The surface this antibody covered in the models was a patch of strands and loops, edged by short helical turns, on an S1 motif domain-containing protein from Actinomycetes. It offered exposed hydrophobic side chains and, beside them, a loop rich in lysine and arginine.

The target sequence was: MQQVGQIVRGRVTKLVPFGAFVRIEDRRDGFEGLVHNTELAAGQVDKPEDIVQVGDDLRVKIIDVDPKRRRITLSRKQAIAAG

The starting antibody Fv was: VH: QVQLQQPGTELVKPGASVKLSCKASGYTFTRSGMHWVKQRPGQGLEWIGHIVPLLDTVNYNEKFKRMATLTVDKSSSTAYMQLSSLTSEDSAVYYCARASGLFFMELDYWGQGTSVTVSS VL: EIQMTQTTSSLSASLGDRVTISCRASQDIDDFLNWYQQKPDGTVKLLIYYASKLESGVPSRFSGSGSGTDYSLTISNLEQEDIATYFCQQAYGSTSTFGGGTKLEIK

Computed backbone of the complex, before any changes:
Amino acid sequence: MQQVGQIVRGRVTKLVPFGAFVRIEDRRDGFEGLVHNTELAAGQVDKPEDIVQVGDDLRVKIIDVDPKRRRITLSRKQAIAAG
Amino acid sequence: QVQLQQPGTELVKPGASVKLSCKASGYTFTRSGMHWVKQRPGQGLEWIGHIVPLLDTVNYNEKFKRMATLTVDKSSSTAYMQLSSLTSEDSAVYYCARASGLFFMELDYWGQGTSVTVSS
Amino acid sequence: EIQMTQTTSSLSASLGDRVTISCRASQDIDDFLNWYQQKPDGTVKLLIYYASKLESGVPSRFSGSGSGTDYSLTISNLEQEDIATYFCQQAYGSTSTFGGGTKLEIK
């Protein structure tokens, strides 16, 4: 299980108006990862297409894990800030 | 045992402001978004906006952006919504509701609502 | 913004009936649709999320279906406690909107 605070790699699988869904490298347990628009980059992000596209590899930080709904919340902005 | 406590009623004069509170307990306050919903008497639900306490991010329905301000006090696990320049159209029940995560919008626990009356 | 339409504003049915409440989105919302029950005392509960997933603790006589722009909530074997107003909510856009609600009454 990936832990909150870890920086991992993932690939963008789908874009929706509020962000990008990302599959985490080496994760096969059916969890969905989301990078919300506010976590894609510093500054204002109006739509995810301005920052990423389907198929992109991203470094992202795990900021929340919801085991019950099988969801992970990710931040690209915070992964960049960490270095 | 998630609970969202809201005051039952508020009376305000036209043109004034009110700050509504929503005190949360029974979960990690910073890891769920807090949403606000308006319901006028006999009418449906209107989504006002949400705040994500962990990240201090806010997002508003454009209809409410000029009059509503969402804040939190993390130390008391309390969310606030300030409504400004009130008119009789703003008389309604205002709910706070917890989301199932930081950014997903399944509102799985709701407060009982605060009835705001704008008297003219 | 994404408009949500519940064309039936009120509905009467008998105990034991199967009832279907419809909700239409102004665009494809990719199953990001939730259903809520509001009791006459104002209490609101989440019933269904992501179009068809049953929330924990909700009776299995509630089910959700649909895709794209057209979604439905079905209540099988209607019970007295199901007297309520039912709202759909889109959670696809950067902001959310609710349908106008469908008030369910028992004959």

Numbering ran sequentially along each chain, without a standard antibody scheme. Every structure and verdict here came from computation, and no affinity was measured. At each step, a script altered the best design so far, which we call the reference.

We began with heavy-chain F104->V in CDR-H3, where the ring lay against target F21, L34 and R71. The variant was far less likely to bind, by the model, and could not be placed reliably on the target. Valine probably gave up the ring's contacts while offering nothing in exchange.

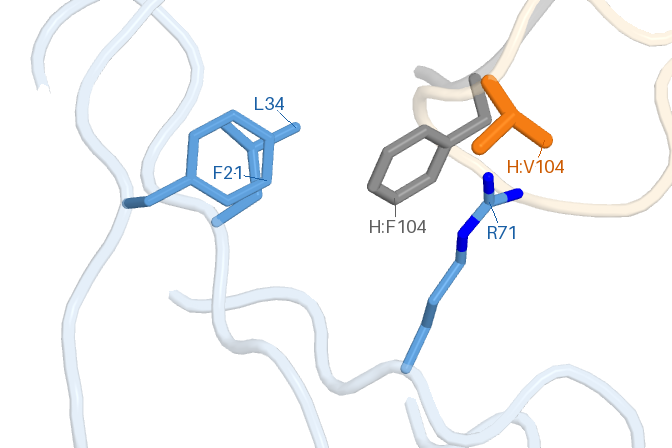
Heavy-chain F104->V is overlaid on the reference pose near target F21, L34 and R71, with the old side chain gray, the new one orange and target residues blue. Only one of the repeated predictions is pictured each time, with dashes for its possible hydrogen bonds; the description keeps to bonds found in a majority of the models.

Next door, heavy-chain F103->G removed a ring that met target H36, E39 and T73. This was expected to hurt. Glycine only grazed target F18, L34 and H36, and although heavy-chain T57 reached target T38, that apparently did not repay the lost packing.

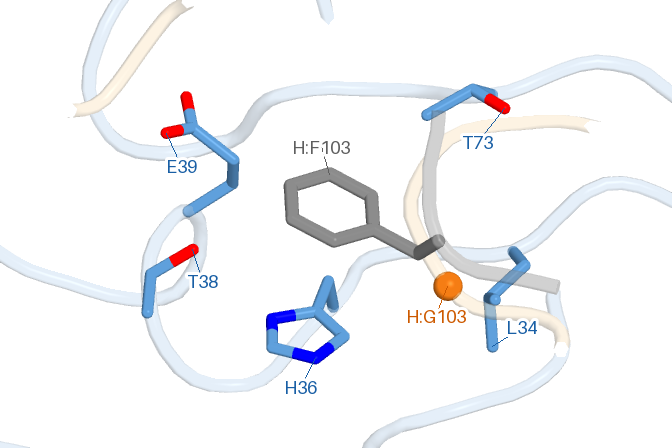
Heavy-chain F103->G is shown with target L34, H36, T38, E39 and T73.

In CDR-L3 came light-chain Y92->N + S94->L. The tyrosine rested on target V16 and P17, and the serine just brushed P17. The pair performed about as well as the reference in silico and was not kept. Asparagine retained P17, while leucine reached target F18 and H36, so a loss and a gain may have cancelled.

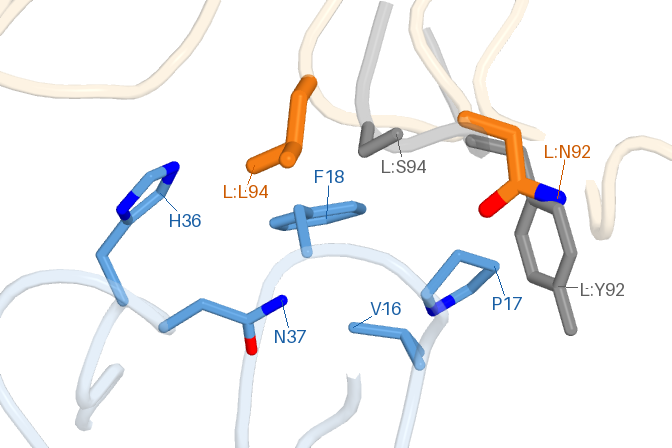
Light-chain Y92->N + S94->L is shown with target V16, P17, F18, H36 and N37.

Light-chain Y92->R then replaced that same tyrosine over target V16 and P17. The predicted effect was strongly negative, and no dependable pose emerged. A positive charge plausibly suited neither this hydrophobic spot nor a target already rich in basic residues.

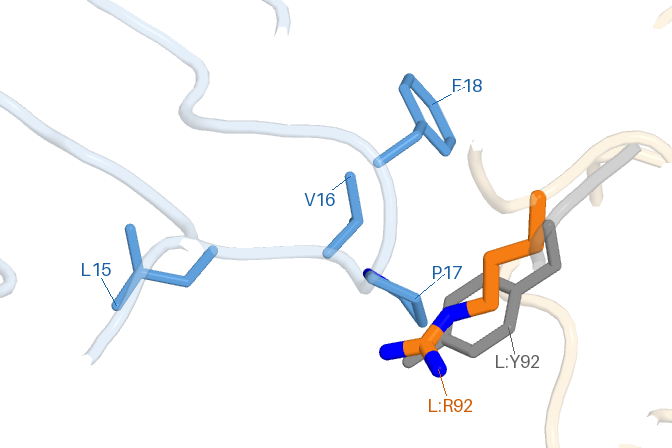
Light-chain Y92->R is overlaid on the reference pose near target L15, V16, P17 and F18.

Back in CDR-H3, heavy-chain L102->P changed a residue touching target I63, D64 and T73. By the score it was a draw, and leucine stayed. Proline kept D64 and T73 but lost I63, and heavy-chain F104 slipped off target F21. The contacts did not explain why those losses cost so little.

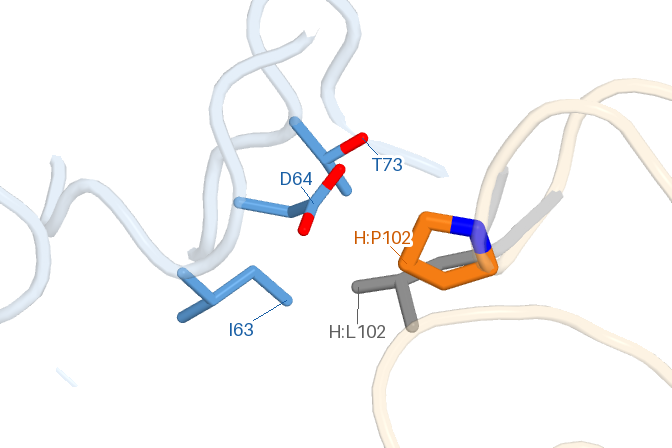
Heavy-chain L102->P is shown with target I63, D64 and T73.

The next step combined heavy-chain L54->I + light-chain Y92->I. The CDR-H2 leucine only skimmed target I63, while the tyrosine covered V16 and P17. This variant underperformed badly in silico. With no trustworthy pose and both residues changed together, neither could be blamed alone.

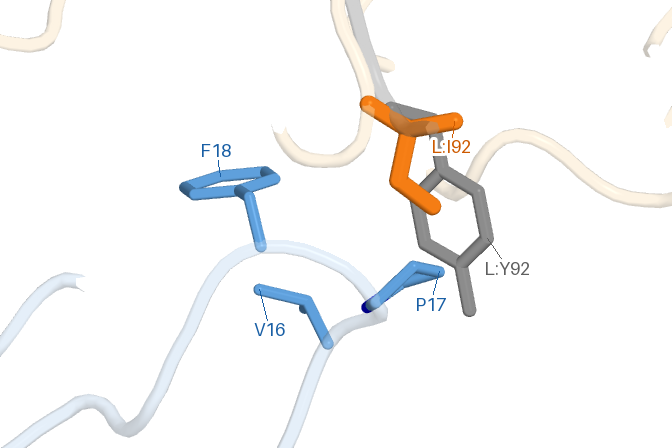
Light-chain Y92->I is overlaid on the reference pose near target V16, P17 and F18.

Light-chain Y92->K returned to the tyrosine on target V16 and P17. It was far inferior by the score, again without a settled pose. Lysine thus echoed arginine, strengthening the inference that positive charge was unwelcome here.

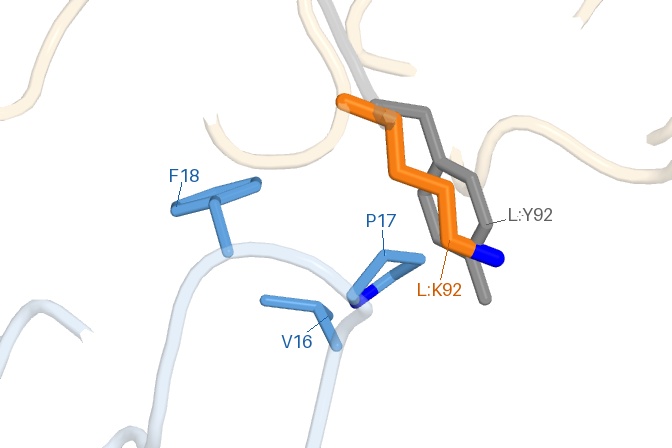
Light-chain Y92->K is overlaid on the reference pose near target V16, P17 and F18.

Light-chain S94->T altered the serine at the fringe of target P17. This was expected to help, and it became the reference. Threonine made fuller contact with P17, probably through its extra methyl group, and heavy-chain E106 gained a salt bridge to target R69.

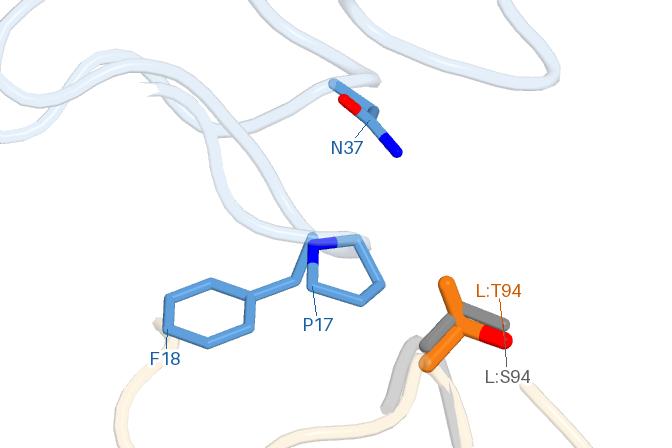
Light-chain S94->T is shown with target P17, F18 and N37.

Heavy-chain E106->D shortened that CDR-H3 glutamate, which lay along target R69 and formed salt bridges with R69 and R71. The predicted effect was neutral, so the reference stood. Aspartate kept both bridges, suggesting that charge mattered more than length. Heavy-chain R31 also gained a hydrogen bond to the target V65 backbone, and light-chain T94 reached target F18.

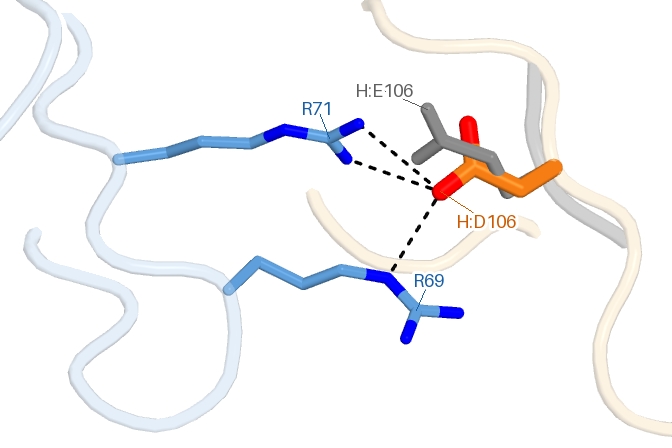
Heavy-chain E106->D is shown with target R69 and R71.

Then came heavy-chain F104->D + E106->D, replacing both the ring against target F21, L34 and R71 and the glutamate bridging R69 and R71. The pair outperformed the reference in silico and was carried forward. D104 now formed a salt bridge with target R71, while D106 paired with R69. Since E106->D alone had changed little, the gain pointed to D104, at least in this combination. Unlike valine, aspartate could apparently repay the lost ring with a complementary charge.

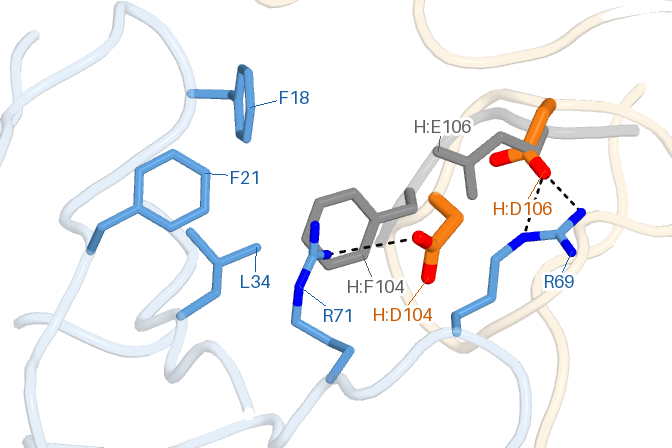
Heavy-chain F104->D + E106->D is shown with target F18, F21, L34, R69 and R71.

Heavy-chain S100->D + L102->F followed in the same loop. The serine touched and hydrogen-bonded to target R69, and the leucine met I63, D64 and T73. The result was less likely to bind, by the model. D100 sat close to the like charge of target D66, F102 lacked the T73 contact, and heavy-chain L55 left target E39. Repulsion was a plausible cause, though the replacements were not tested separately.

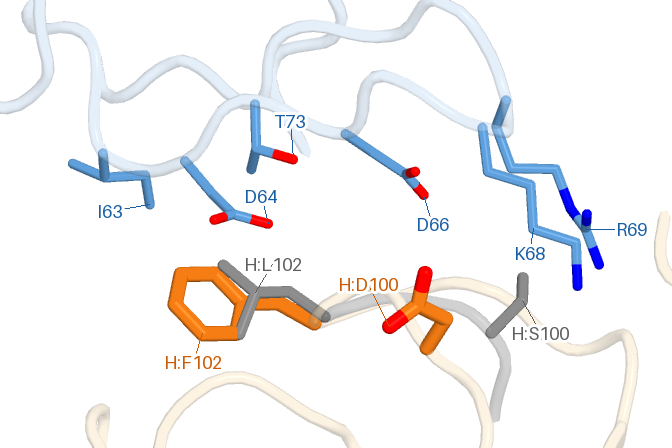
Heavy-chain S100->D + L102->F is shown with target I63, D64, D66, K68, R69 and T73.

In CDR-L2, light-chain E55->Y replaced a glutamate that formed a salt bridge with target R69. The predicted effect was negative. Tyrosine hardly reached R69, and heavy-chain L102 lost target I63. The missing charge pair seemed the simplest explanation.

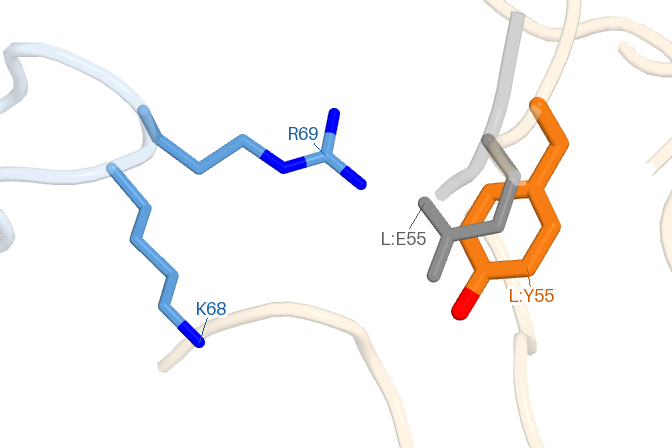
Light-chain E55->Y is shown with target K68 and R69.

Next was heavy-chain T57->Y + light-chain G93->S. The CDR-H2 threonine had no consistent target contact, and the CDR-L3 glycine only brushed target P17 and F18. The pair was superior by the score and became the reference. Y57 lay against target H36 and T38, while S93 remained marginal. Heavy-chain S100 moved its hydrogen bond from target R69 to D66, heavy-chain R31 switched from the backbone of target V65 to that of I63, and heavy-chain R98 approached the like charge of target K68. The tyrosine's added reach was an appealing explanation, but no variant isolated it.

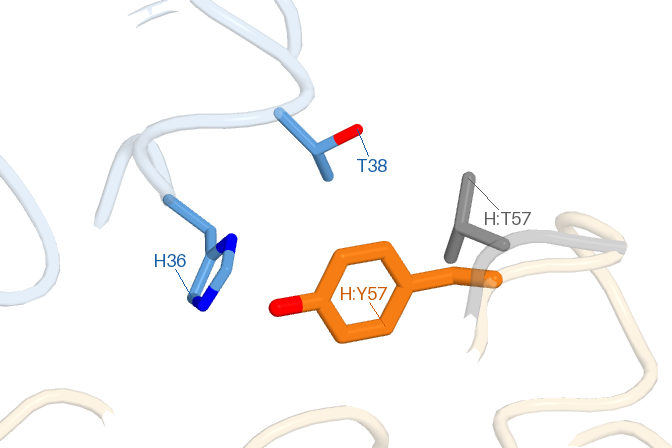
Heavy-chain T57->Y is shown with target H36 and T38.

Light-chain Y49->Q changed a framework tyrosine lying against target R69. This was expected to hurt a great deal. Glutamine scarcely met the arginine, and the heavy-chain contacts from L55 to target E39 and from S100 to target D66 disappeared. Heavy-chain S100 and D108 gained contacts with R69, but these apparently could not substitute for an aromatic face, which suits arginine's flat, charged end.

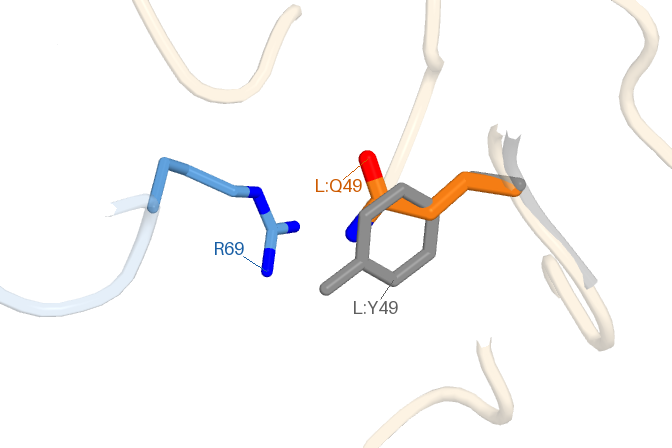
Light-chain Y49->Q is shown with target R69.

We then had heavy-chain L102->I + light-chain Y92->L. The leucine touched target I63, D64 and T73, and the tyrosine by now rested only on P17. The variant underperformed in silico. I102 lost I63, whereas L92 met both V16 and P17, and heavy-chain S100 swung from target D66 back to R69. Proline had earlier lost I63 without penalty, so that loss alone was no clear explanation.

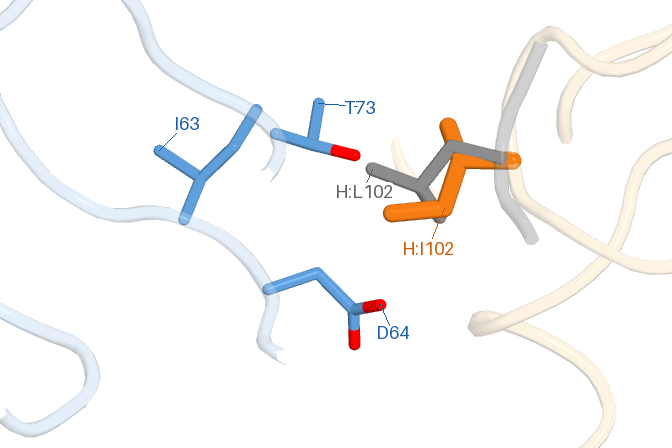
Heavy-chain L102->I is shown with target I63, D64 and T73.

Heavy-chain Y109->R + light-chain Y92->I replaced a CDR-H3 tyrosine at the edge of target K68 and the tyrosine on P17. By the model, this was less likely to bind. R109 found no lasting partner, I92 touched target V16 and P17, and heavy-chain S100 lost its bond to target D66. Added positive charge near the basic loop may have contributed, but so may the isoleucine.

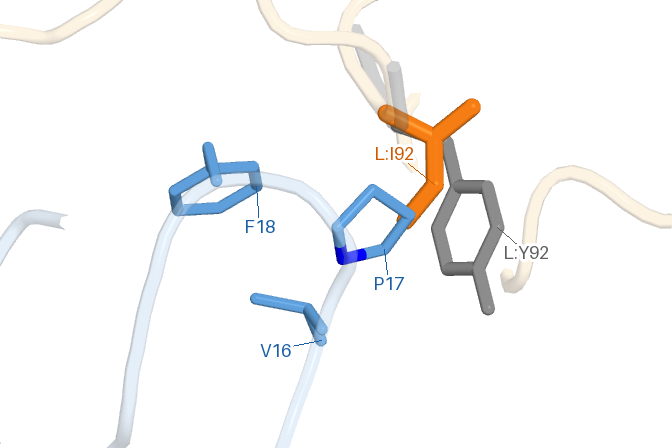
Light-chain Y92->I is shown with target V16, P17 and F18.

Light-chain E55->Q exchanged the glutamate, now bridging target K68 and R69, for its amide. It was inferior by the score. Glutamine hydrogen-bonded to R69 but could form neither salt bridge, and heavy-chain S100 again left target D66. Because the shape was nearly unchanged, this result, together with the tyrosine's, suggested that the charge itself mattered.

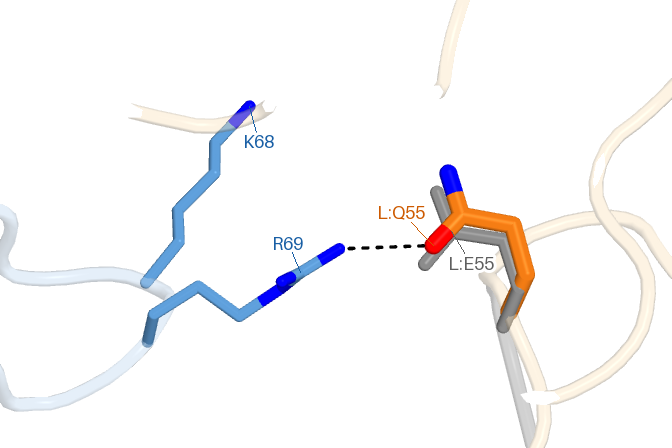
Light-chain E55->Q is shown with target K68 and R69.

The best design overall therefore carried heavy-chain T57->Y + F104->D + E106->D and light-chain G93->S + S94->T. It far outperformed the start in silico, and its interface was predicted with confidence.

Its sequence was: VH: QVQLQQPGTELVKPGASVKLSCKASGYTFTRSGMHWVKQRPGQGLEWIGHIVPLLDYVNYNEKFKRMATLTVDKSSSTAYMQLSSLTSEDSAVYYCARASGLFDMDLDYWGQGTSVTVSS VL: EIQMTQTTSSLSASLGDRVTISCRASQDIDDFLNWYQQKPDGTVKLLIYYASKLESGVPSRFSGSGSGTDYSLTISNLEQEDIATYFCQQAYSTTSTFGGGTKLEIK

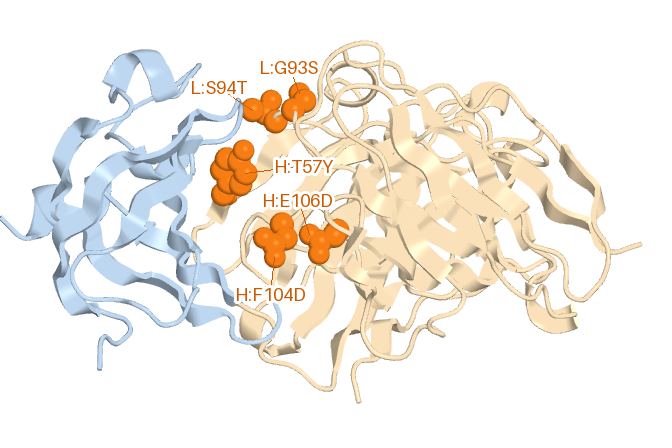
The whole final complex is shown with the target pale blue, the binder pale orange and the side chains that differ from the start as orange spheres.

So what did this target want? At its basic loop and the adjoining strand, the predictions favored well-placed acids: heavy-chain D104 against target R71, heavy-chain D106 against R69, and light-chain E55 against K68 and R69. They also favored the aromatic light-chain Y49 beside R69. Acid was not welcome everywhere, since the variant with aspartate at heavy-chain 100, near target D66, fell behind, although D104 tolerated that same neighbor.

Across the rest of the patch, the predictions favored the ring of heavy-chain F103 at target H36 and T73, threonine at light-chain 94 by P17 and F18, and, as part of a pair, heavy-chain Y57 at H36 and T38. Leucine or proline served at heavy-chain 102, and nothing tried improved on light-chain Y92. Light-chain F32 covered target V16, F18 and F21, while salt bridges joined light-chain D30 to target K14, heavy-chain R31 to D64 and heavy-chain D108 to K68, though none of these residues was varied.

The choices to avoid, by the model, were positive charge at light-chain 92, loss of the acid at light-chain 55, and removal of the rings at light-chain 49 or heavy-chain 103. At heavy-chain 104, the predictions favored giving up the ring only when a partner for target R71 took its place.